The surface covered by this nanobody was one face of a helix, where small and oily side chains lay among acidic ones, together with the loops beside it. It belonged to a DNA-binding response regulator of the OmpR family from Hyphomicrobiales, possibly a single domain of the protein.

Target sequence: MPNTLQNLNILIVEDEVITAMDVAATVEYAGGTVLGPCNSVQDALDLIEHNTIHAAILDVNLRDGDVWPLLERLRAHGIFVIVYSSAGLPKEMTKRHPGLSFFHKPMPHAVLARALINAF

Starting nanobody: QVQLQESGGGLVQAGGSLRLSCAASGQTSDAKYTGWFRQAPGKEREFVALIWGSSGSTYYADSVQGRFTISRDNAETTVYLQMNSLKPEDTAVYYCAAIYYERGYPPNYVDYWGQGTQVTVSS

Residues are numbered sequentially along each chain, not by an antibody scheme. At the start, the binder's CDR1 and CDR3 lay along the target helix from Val17 to Tyr29, while CDR2 also reached the target loops around Glu14 and Pro37. Every structure and binding outcome here was predicted by computer, and none was measured. Each candidate was made from, and compared with, the best design so far, called the template.

## Candidate 1: position 109

The CDR3 edit p.Tyr109Trp was predicted to be neutral. The binder's tyrosine had rested against target Met21 and Asp22 and hydrogen-bonded to the latter. Tryptophan gave up that bond but also reached target Ile18, while binder Lys32 stopped leaning on target Glu28. Extra nonpolar contact may have offset the losses. The template was unchanged.

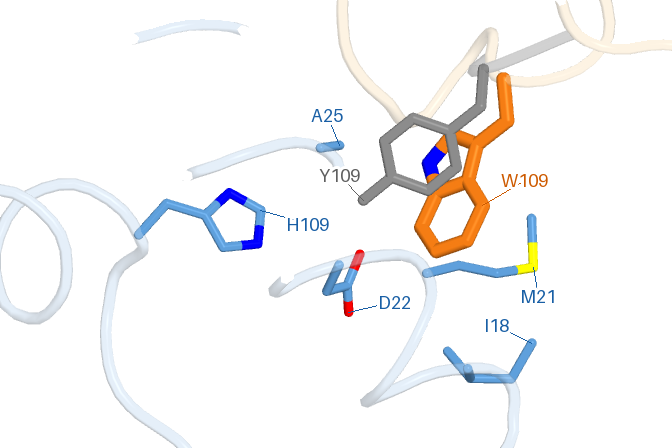
The p.Tyr109Trp site beside target Ile18, Met21 and Asp22, with the old side chain gray, the new one orange and target residues blue. These views use one predicted model apiece and draw its polar contacts as dashes; the text goes by what most predictions agree on, which may be fewer bonds.

## Candidate 2: positions 54 and 59

Together, p.Ser54Tyr and p.Tyr59His in CDR2 sharply reduced predicted binding. Binder Ser54 had only grazed target Val34 and Gly36. Binder Tyr59, however, had lain against target Asp15, Val17, Ala20 and Asn39, with hydrogen bonds to the backbone of Glu14 and Cys38. The model could not place the variant reliably. A smaller, more polar ring may have suited that site poorly, but the two edits could not be judged separately.

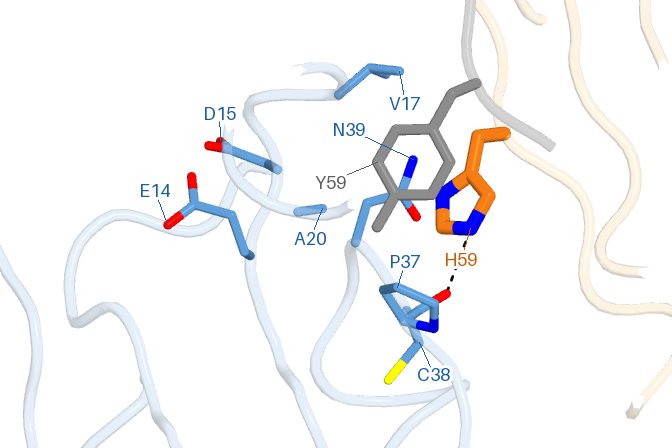
The p.Tyr59His site among target Glu14, Asp15, Val17, Ala20, Cys38 and Asn39.

## Candidate 3: position 59

With p.Tyr59Thr alone, the nanobody was much less likely to bind, by the model. No dependable pose emerged. Threonine is short and branched, and probably could not fill the space that tyrosine had occupied between the target's helix and loops.

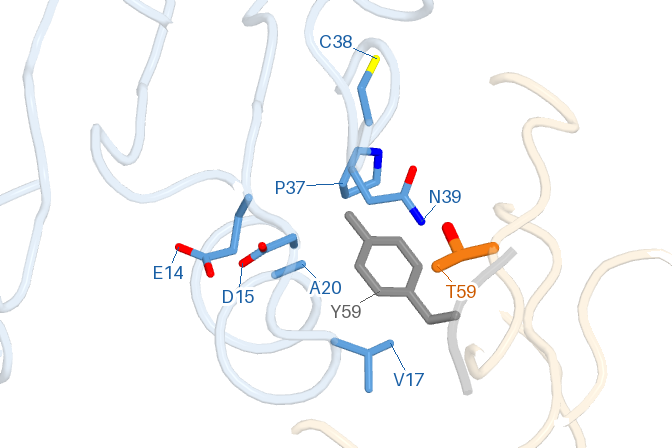
The p.Tyr59Thr site with target Glu14, Val17, Ala20, Cys38 and Asn39.

## Candidate 4: positions 54 and 55

The CDR2 pair p.Ser54Trp and p.Ser55Gln was strongly disfavored by the calculation. Both binder serines had sat near target Gly36, with Ser55 directly against it, and the variant's placement was uncertain. A glycine lets a partner come close to the backbone, so larger side chains may have crowded this spot, though either edit could have been responsible.

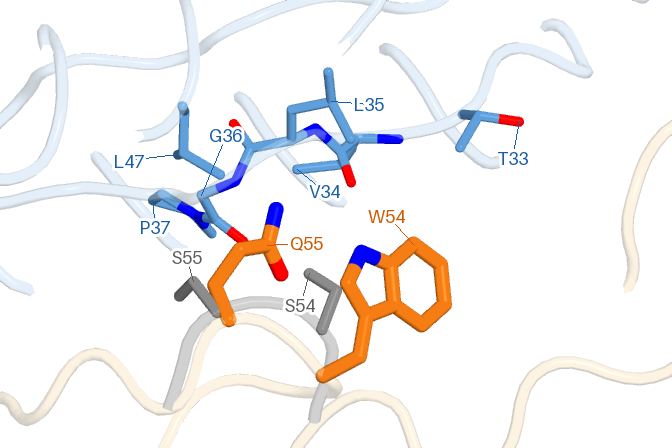
The p.Ser54Trp and p.Ser55Gln variant laid onto the earlier pose, near target Val34, Gly36 and Pro37.

## Candidate 5: position 32

The predicted effect of p.Lys32Tyr in CDR1 was large and negative. The binder's lysine had lain against target Glu28 and formed a salt bridge with it. The variant had no trustworthy pose, perhaps because a rigid, uncharged ring was a poor substitute for a flexible cation beside that acid.

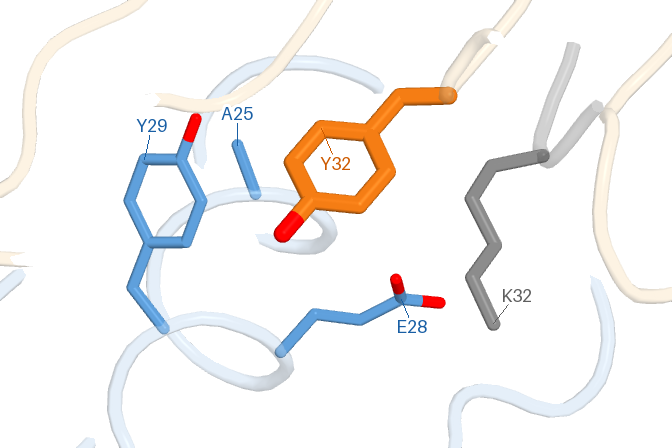
The p.Lys32Tyr site near target Ala25, Glu28 and Tyr29.

## Candidate 6: position 101

In CDR3, p.Tyr101Asp was predicted to be highly deleterious. The binder's tyrosine had covered target Ala25 and Tyr29 and hydrogen-bonded to the backbone of Ala25. No clear binding arrangement was found with aspartate, which lacked the broad ring and might also have been repelled by target Glu28.

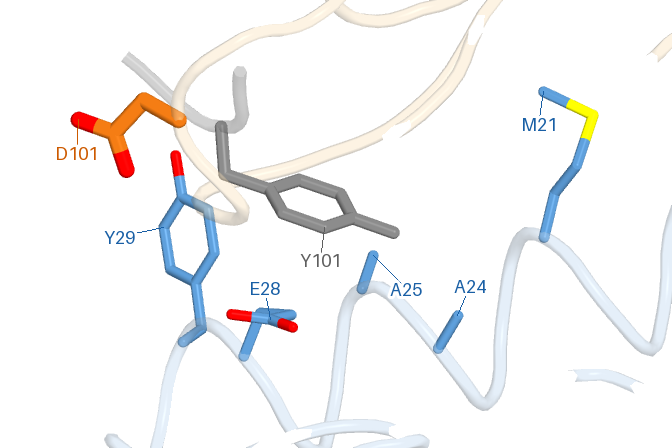
The p.Tyr101Asp variant laid onto the earlier pose, beside target Ala25, Glu28 and Tyr29.

## Candidate 7: positions 101 and 105

Predicted binding fell steeply with the CDR3 edits p.Tyr101Glu and p.Tyr105Asn. Both binder tyrosines had touched target Tyr29, and Tyr105 had also reached target His109. The model was unsure where the variant sat. Losing aromatic surface at this end of the helix was a plausible cause, although neither edit was isolated.

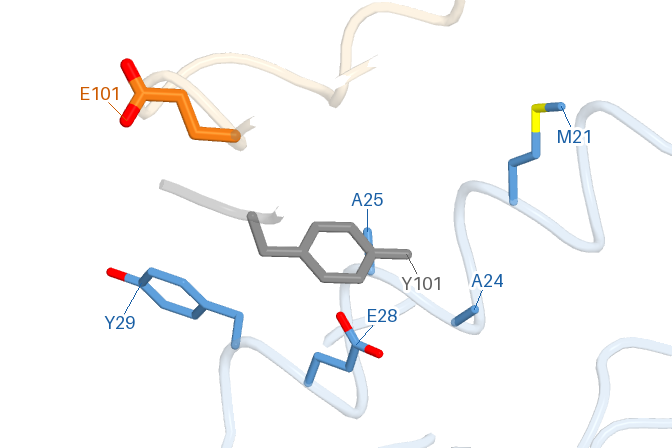
The p.Tyr101Glu site beside target Ala25, Glu28 and Tyr29.

## Candidate 8: position 57

The calculation heavily disfavored p.Ser57Arg in CDR2. The binder's serine had hydrogen-bonded to the backbone of target Pro37, and the arginine variant could not be positioned with confidence. Target Glu14 and Asp43 offered opposite charges nearby, but arginine may have been too long for such a close approach to the loop.

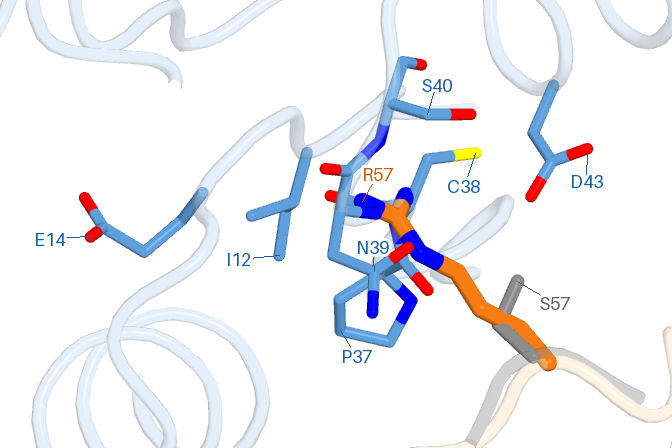
The p.Ser57Arg variant laid onto the earlier pose, near target Glu14, Pro37, Cys38 and Asp43.

## Candidate 9: position 101

The edit p.Tyr101Leu made the nanobody less likely to bind, by the model. Its pose was unresolved, though the setback was milder than with aspartate. Leucine kept some nonpolar bulk but offered neither a flat ring for target Ala25 and Tyr29 nor a hydroxyl, suggesting that oiliness alone was not enough.

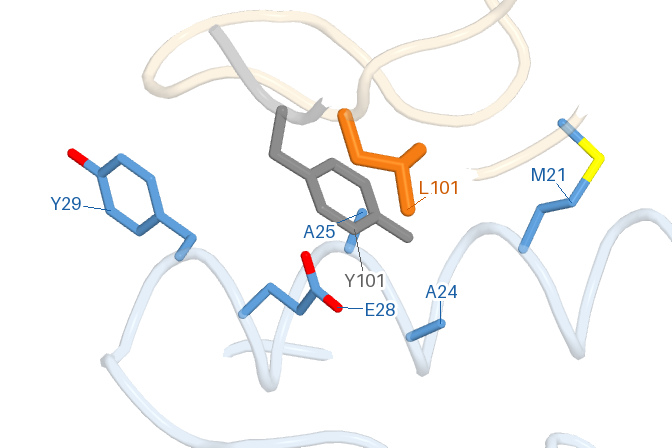
The p.Tyr101Leu site with target Ala25, Glu28 and Tyr29.

## Candidate 10: position 59

Predicted binding was essentially unchanged by p.Tyr59Phe. Phenylalanine lost the hydrogen bonds to the target backbone but kept the ring's other contacts and added target Pro37 and Cys38. Binder Ser55, Ser57 and Thr58 lost their hold on the same loop, while binder Tyr105 gained a hydrogen bond to target Thr26. Set beside threonine, this suggested that the ring mattered more than its hydroxyl. The starting design remained the template.

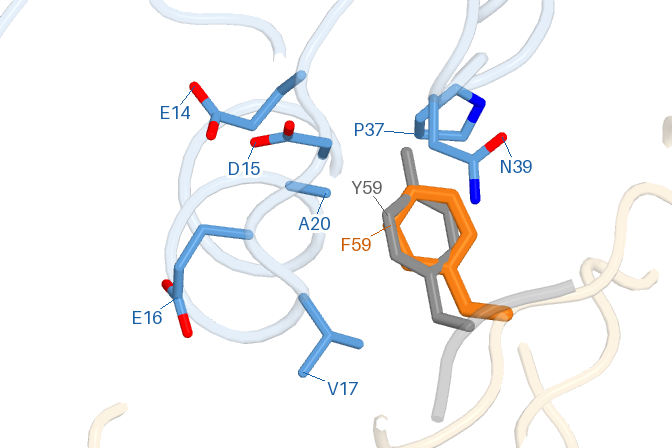
The p.Tyr59Phe site among target Asp15, Val17, Ala20, Pro37 and Asn39.

## Candidate 11: position 55

On its own, p.Ser55Glu had a strongly negative predicted effect. The binder's serine had nestled against target Gly36, whereas the variant had no reliable placement. As with the earlier glutamine, a longer side chain may have lacked room, and burying a charge there could have added to the cost.

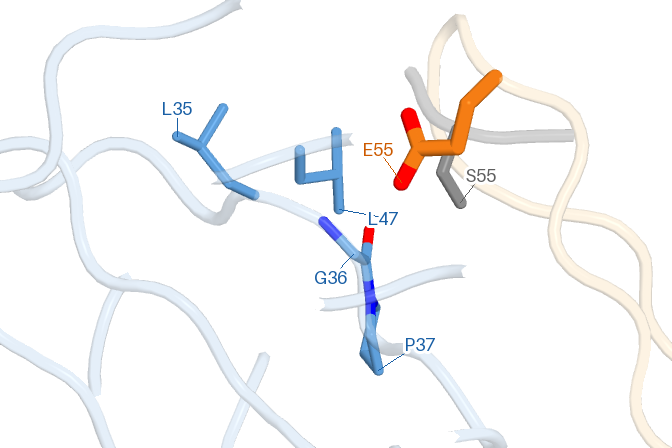
The p.Ser55Glu variant laid onto the earlier pose, beside target Leu35, Gly36 and Pro37.

## Candidate 12: position 99

The CDR3 edit p.Ile99Tyr was predicted to be beneficial. Neither side chain touched the target consistently. Elsewhere, binder Lys32 eased away from target Glu28, and binder Tyr105 left target His109. These contacts did not explain the gain, though an effect on the shape of CDR3 was possible. This candidate became the template.

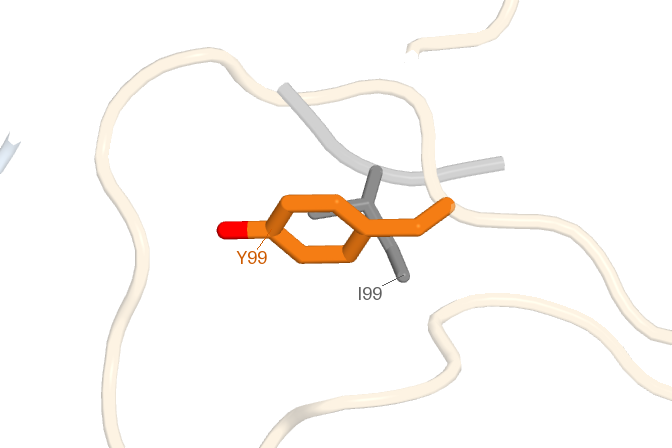
The p.Ile99Tyr site, with no target residue close enough to be drawn.

## Candidate 13: position 105

The calculation favored p.Tyr105Pro, also in CDR3. Proline touched target Tyr29 just as tyrosine had, and neighboring binder Pro106 gained contact with target Asp22. Because proline restricts the backbone, it may have steadied the loop against the helix. The edit was carried forward alongside Tyr99.

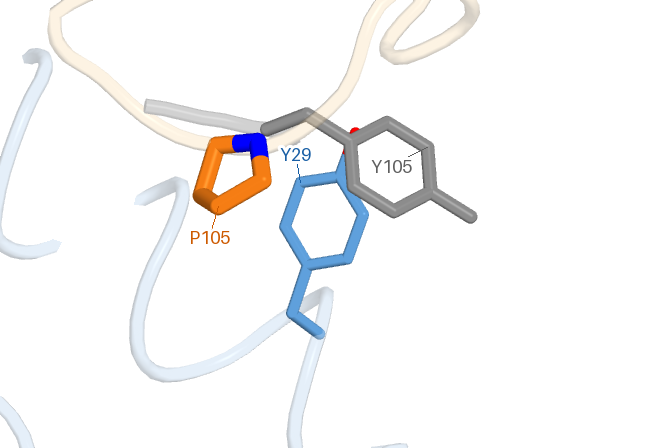
The p.Tyr105Pro site next to target Tyr29.

## Candidate 14: position 32

The predicted effect of p.Lys32Arg was neutral. In this template the binder's lysine only brushed target Glu28, while arginine lay against it and formed a salt bridge. Exposed charge pairs compete with water, which may explain why the added interaction brought no clear gain. The template kept its lysine.

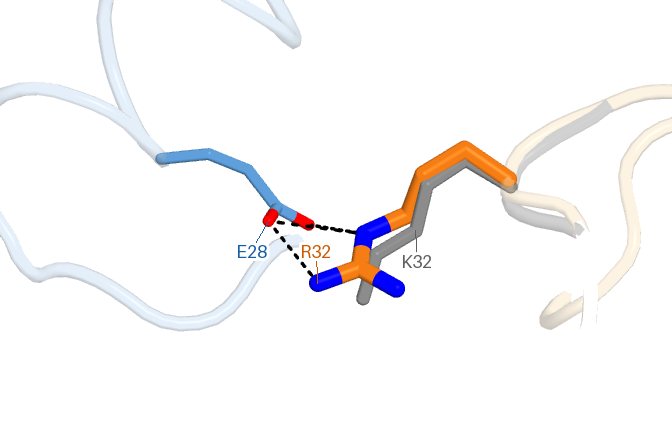
The p.Lys32Arg site next to target Glu28.

## Candidate 15: positions 101 and 105

Combining p.Tyr101Leu with p.Pro105Arg left the nanobody far less likely to bind, by the model. Binder Tyr101 had covered target Ala25, Glu28 and Tyr29, with a backbone hydrogen bond to Tyr29, but leucine retained only Glu28. Arginine scarcely reached Tyr29, where proline had rested. Binder Ser55, Tyr59 and Pro106 also lost contacts. Leucine had already been disfavored in the starting design, so it probably contributed, but arginine's share was unknown.

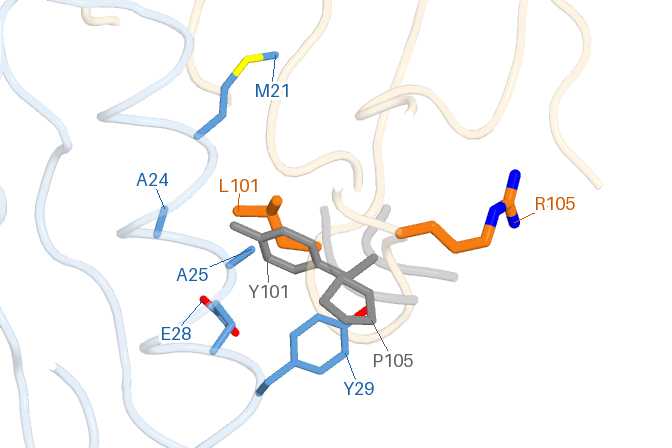
The p.Tyr101Leu and p.Pro105Arg sites with target Ala25, Glu28 and Tyr29.

## Candidate 16: position 33

In CDR1, p.Tyr33Phe greatly reduced predicted binding. Both rings touched target Met21, but binder Trp52 lost contact with target Ala20 and binder Tyr109 stopped resting on target Asp22. The missing hydroxyl may have helped organize the binder's loops, although the contacts did not account for so large a drop.

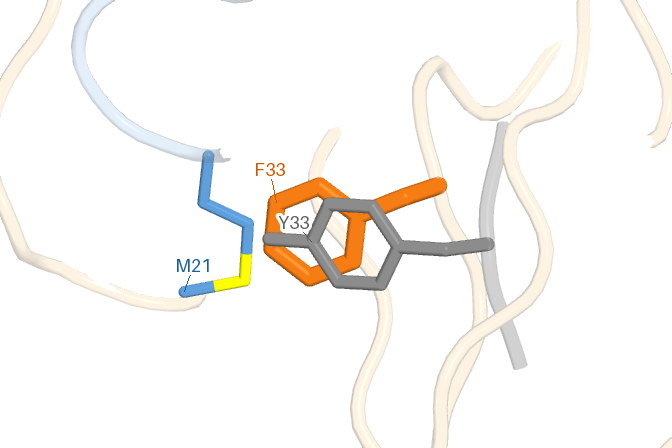
The p.Tyr33Phe site next to target Met21.

## Candidate 17: positions 32 and 52

Predicted binding was improved by p.Lys32Arg together with p.Trp52Val in CDR2. The binder's tryptophan had spanned target Ala20, Met21, Ala24 and Pro37, whereas valine touched only Pro37. Arginine formed the salt bridge to target Glu28 and also hydrogen-bonded to the backbone of Gly36. Binder Tyr33 reached Pro37, Ser55 let go of the target loop, and Ser57 traded its bond to Pro37 for one to Asp43 and contact with Cys38.

Arginine alone had been neutral, so the gain appeared to need valine, alone or in combination. Removing the bulky ring may have let its neighbors settle closer to the target. Both edits entered the template.

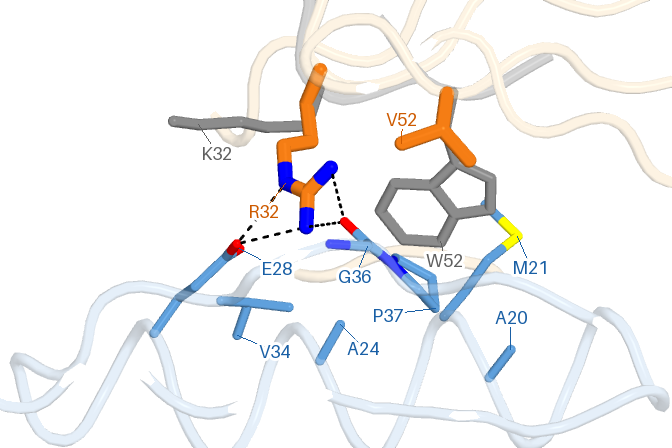
The p.Trp52Val and p.Lys32Arg sites with target Met21, Glu28, Gly36 and Pro37.

## Candidate 18: positions 58 and 107

The pair p.Thr58Asn in CDR2 and p.Pro107Ala in CDR3 was predicted to be strongly deleterious. Asparagine kept threonine's backbone hydrogen bond to target Asn39, but alanine lost proline's contacts with target Ile18 and Met21. Binder Tyr101 lost its contact with Tyr29 and its bond to Glu28, and Tyr59 its bond to Cys38, despite new contacts in CDR2. Uncovering the oily patch was a plausible cause, though neither edit was tried alone.

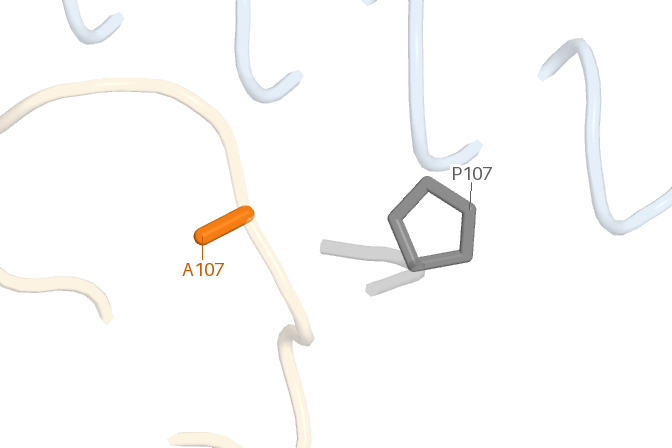
The p.Pro107Ala site with the old binder laid onto the new pose, and no target residue close enough to be drawn.

## What this target wants

Candidate 17 was the best design overall, carrying p.Lys32Arg, p.Trp52Val, p.Ile99Tyr and p.Tyr105Pro. It had a confidently modelled interface and was much more likely to bind than the starting design, by the model.

Final nanobody: QVQLQESGGGLVQAGGSLRLSCAASGQTSDARYTGWFRQAPGKEREFVALIVGSSGSTYYADSVQGRFTISRDNAETTVYLQMNSLKPEDTAVYYCAAYYYERGPPPNYVDYWGQGTQVTVSS

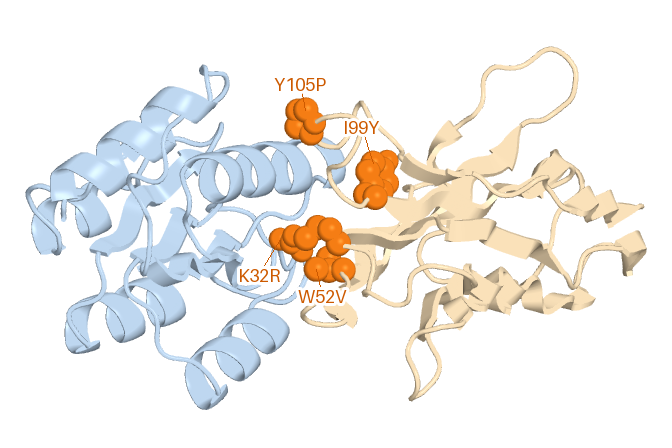
The whole final complex, with the target pale blue, the binder pale orange and side chains that differ from the start as orange spheres.

The predictions favored nonpolar cover for the target helix. Binder Tyr33, Leu50, Tyr99, Pro106 and Pro107 surrounded target Met21, while framework Phe47 met Val17. Aromatic rings held either end: tyrosine or phenylalanine at binder position 59, near target Val17 and Ala20, and tyrosine at 101, across target Ala25, Glu28 and Tyr29.

Beside the target loop from Gly36 to Asn39, the calculation preferred compact binder residues, with serines at 55 and 57, and valine at 52 when paired with Arg32. It also favored tyrosine at 99, proline at 105 and a flexible positive side chain at 32, facing target Glu28.

The predictions argued against long side chains at binder positions 55 and 57, tyrosine at 32, phenylalanine at 33, and giving up the ring at 59 or 101, especially for threonine at the former or an acid at the latter.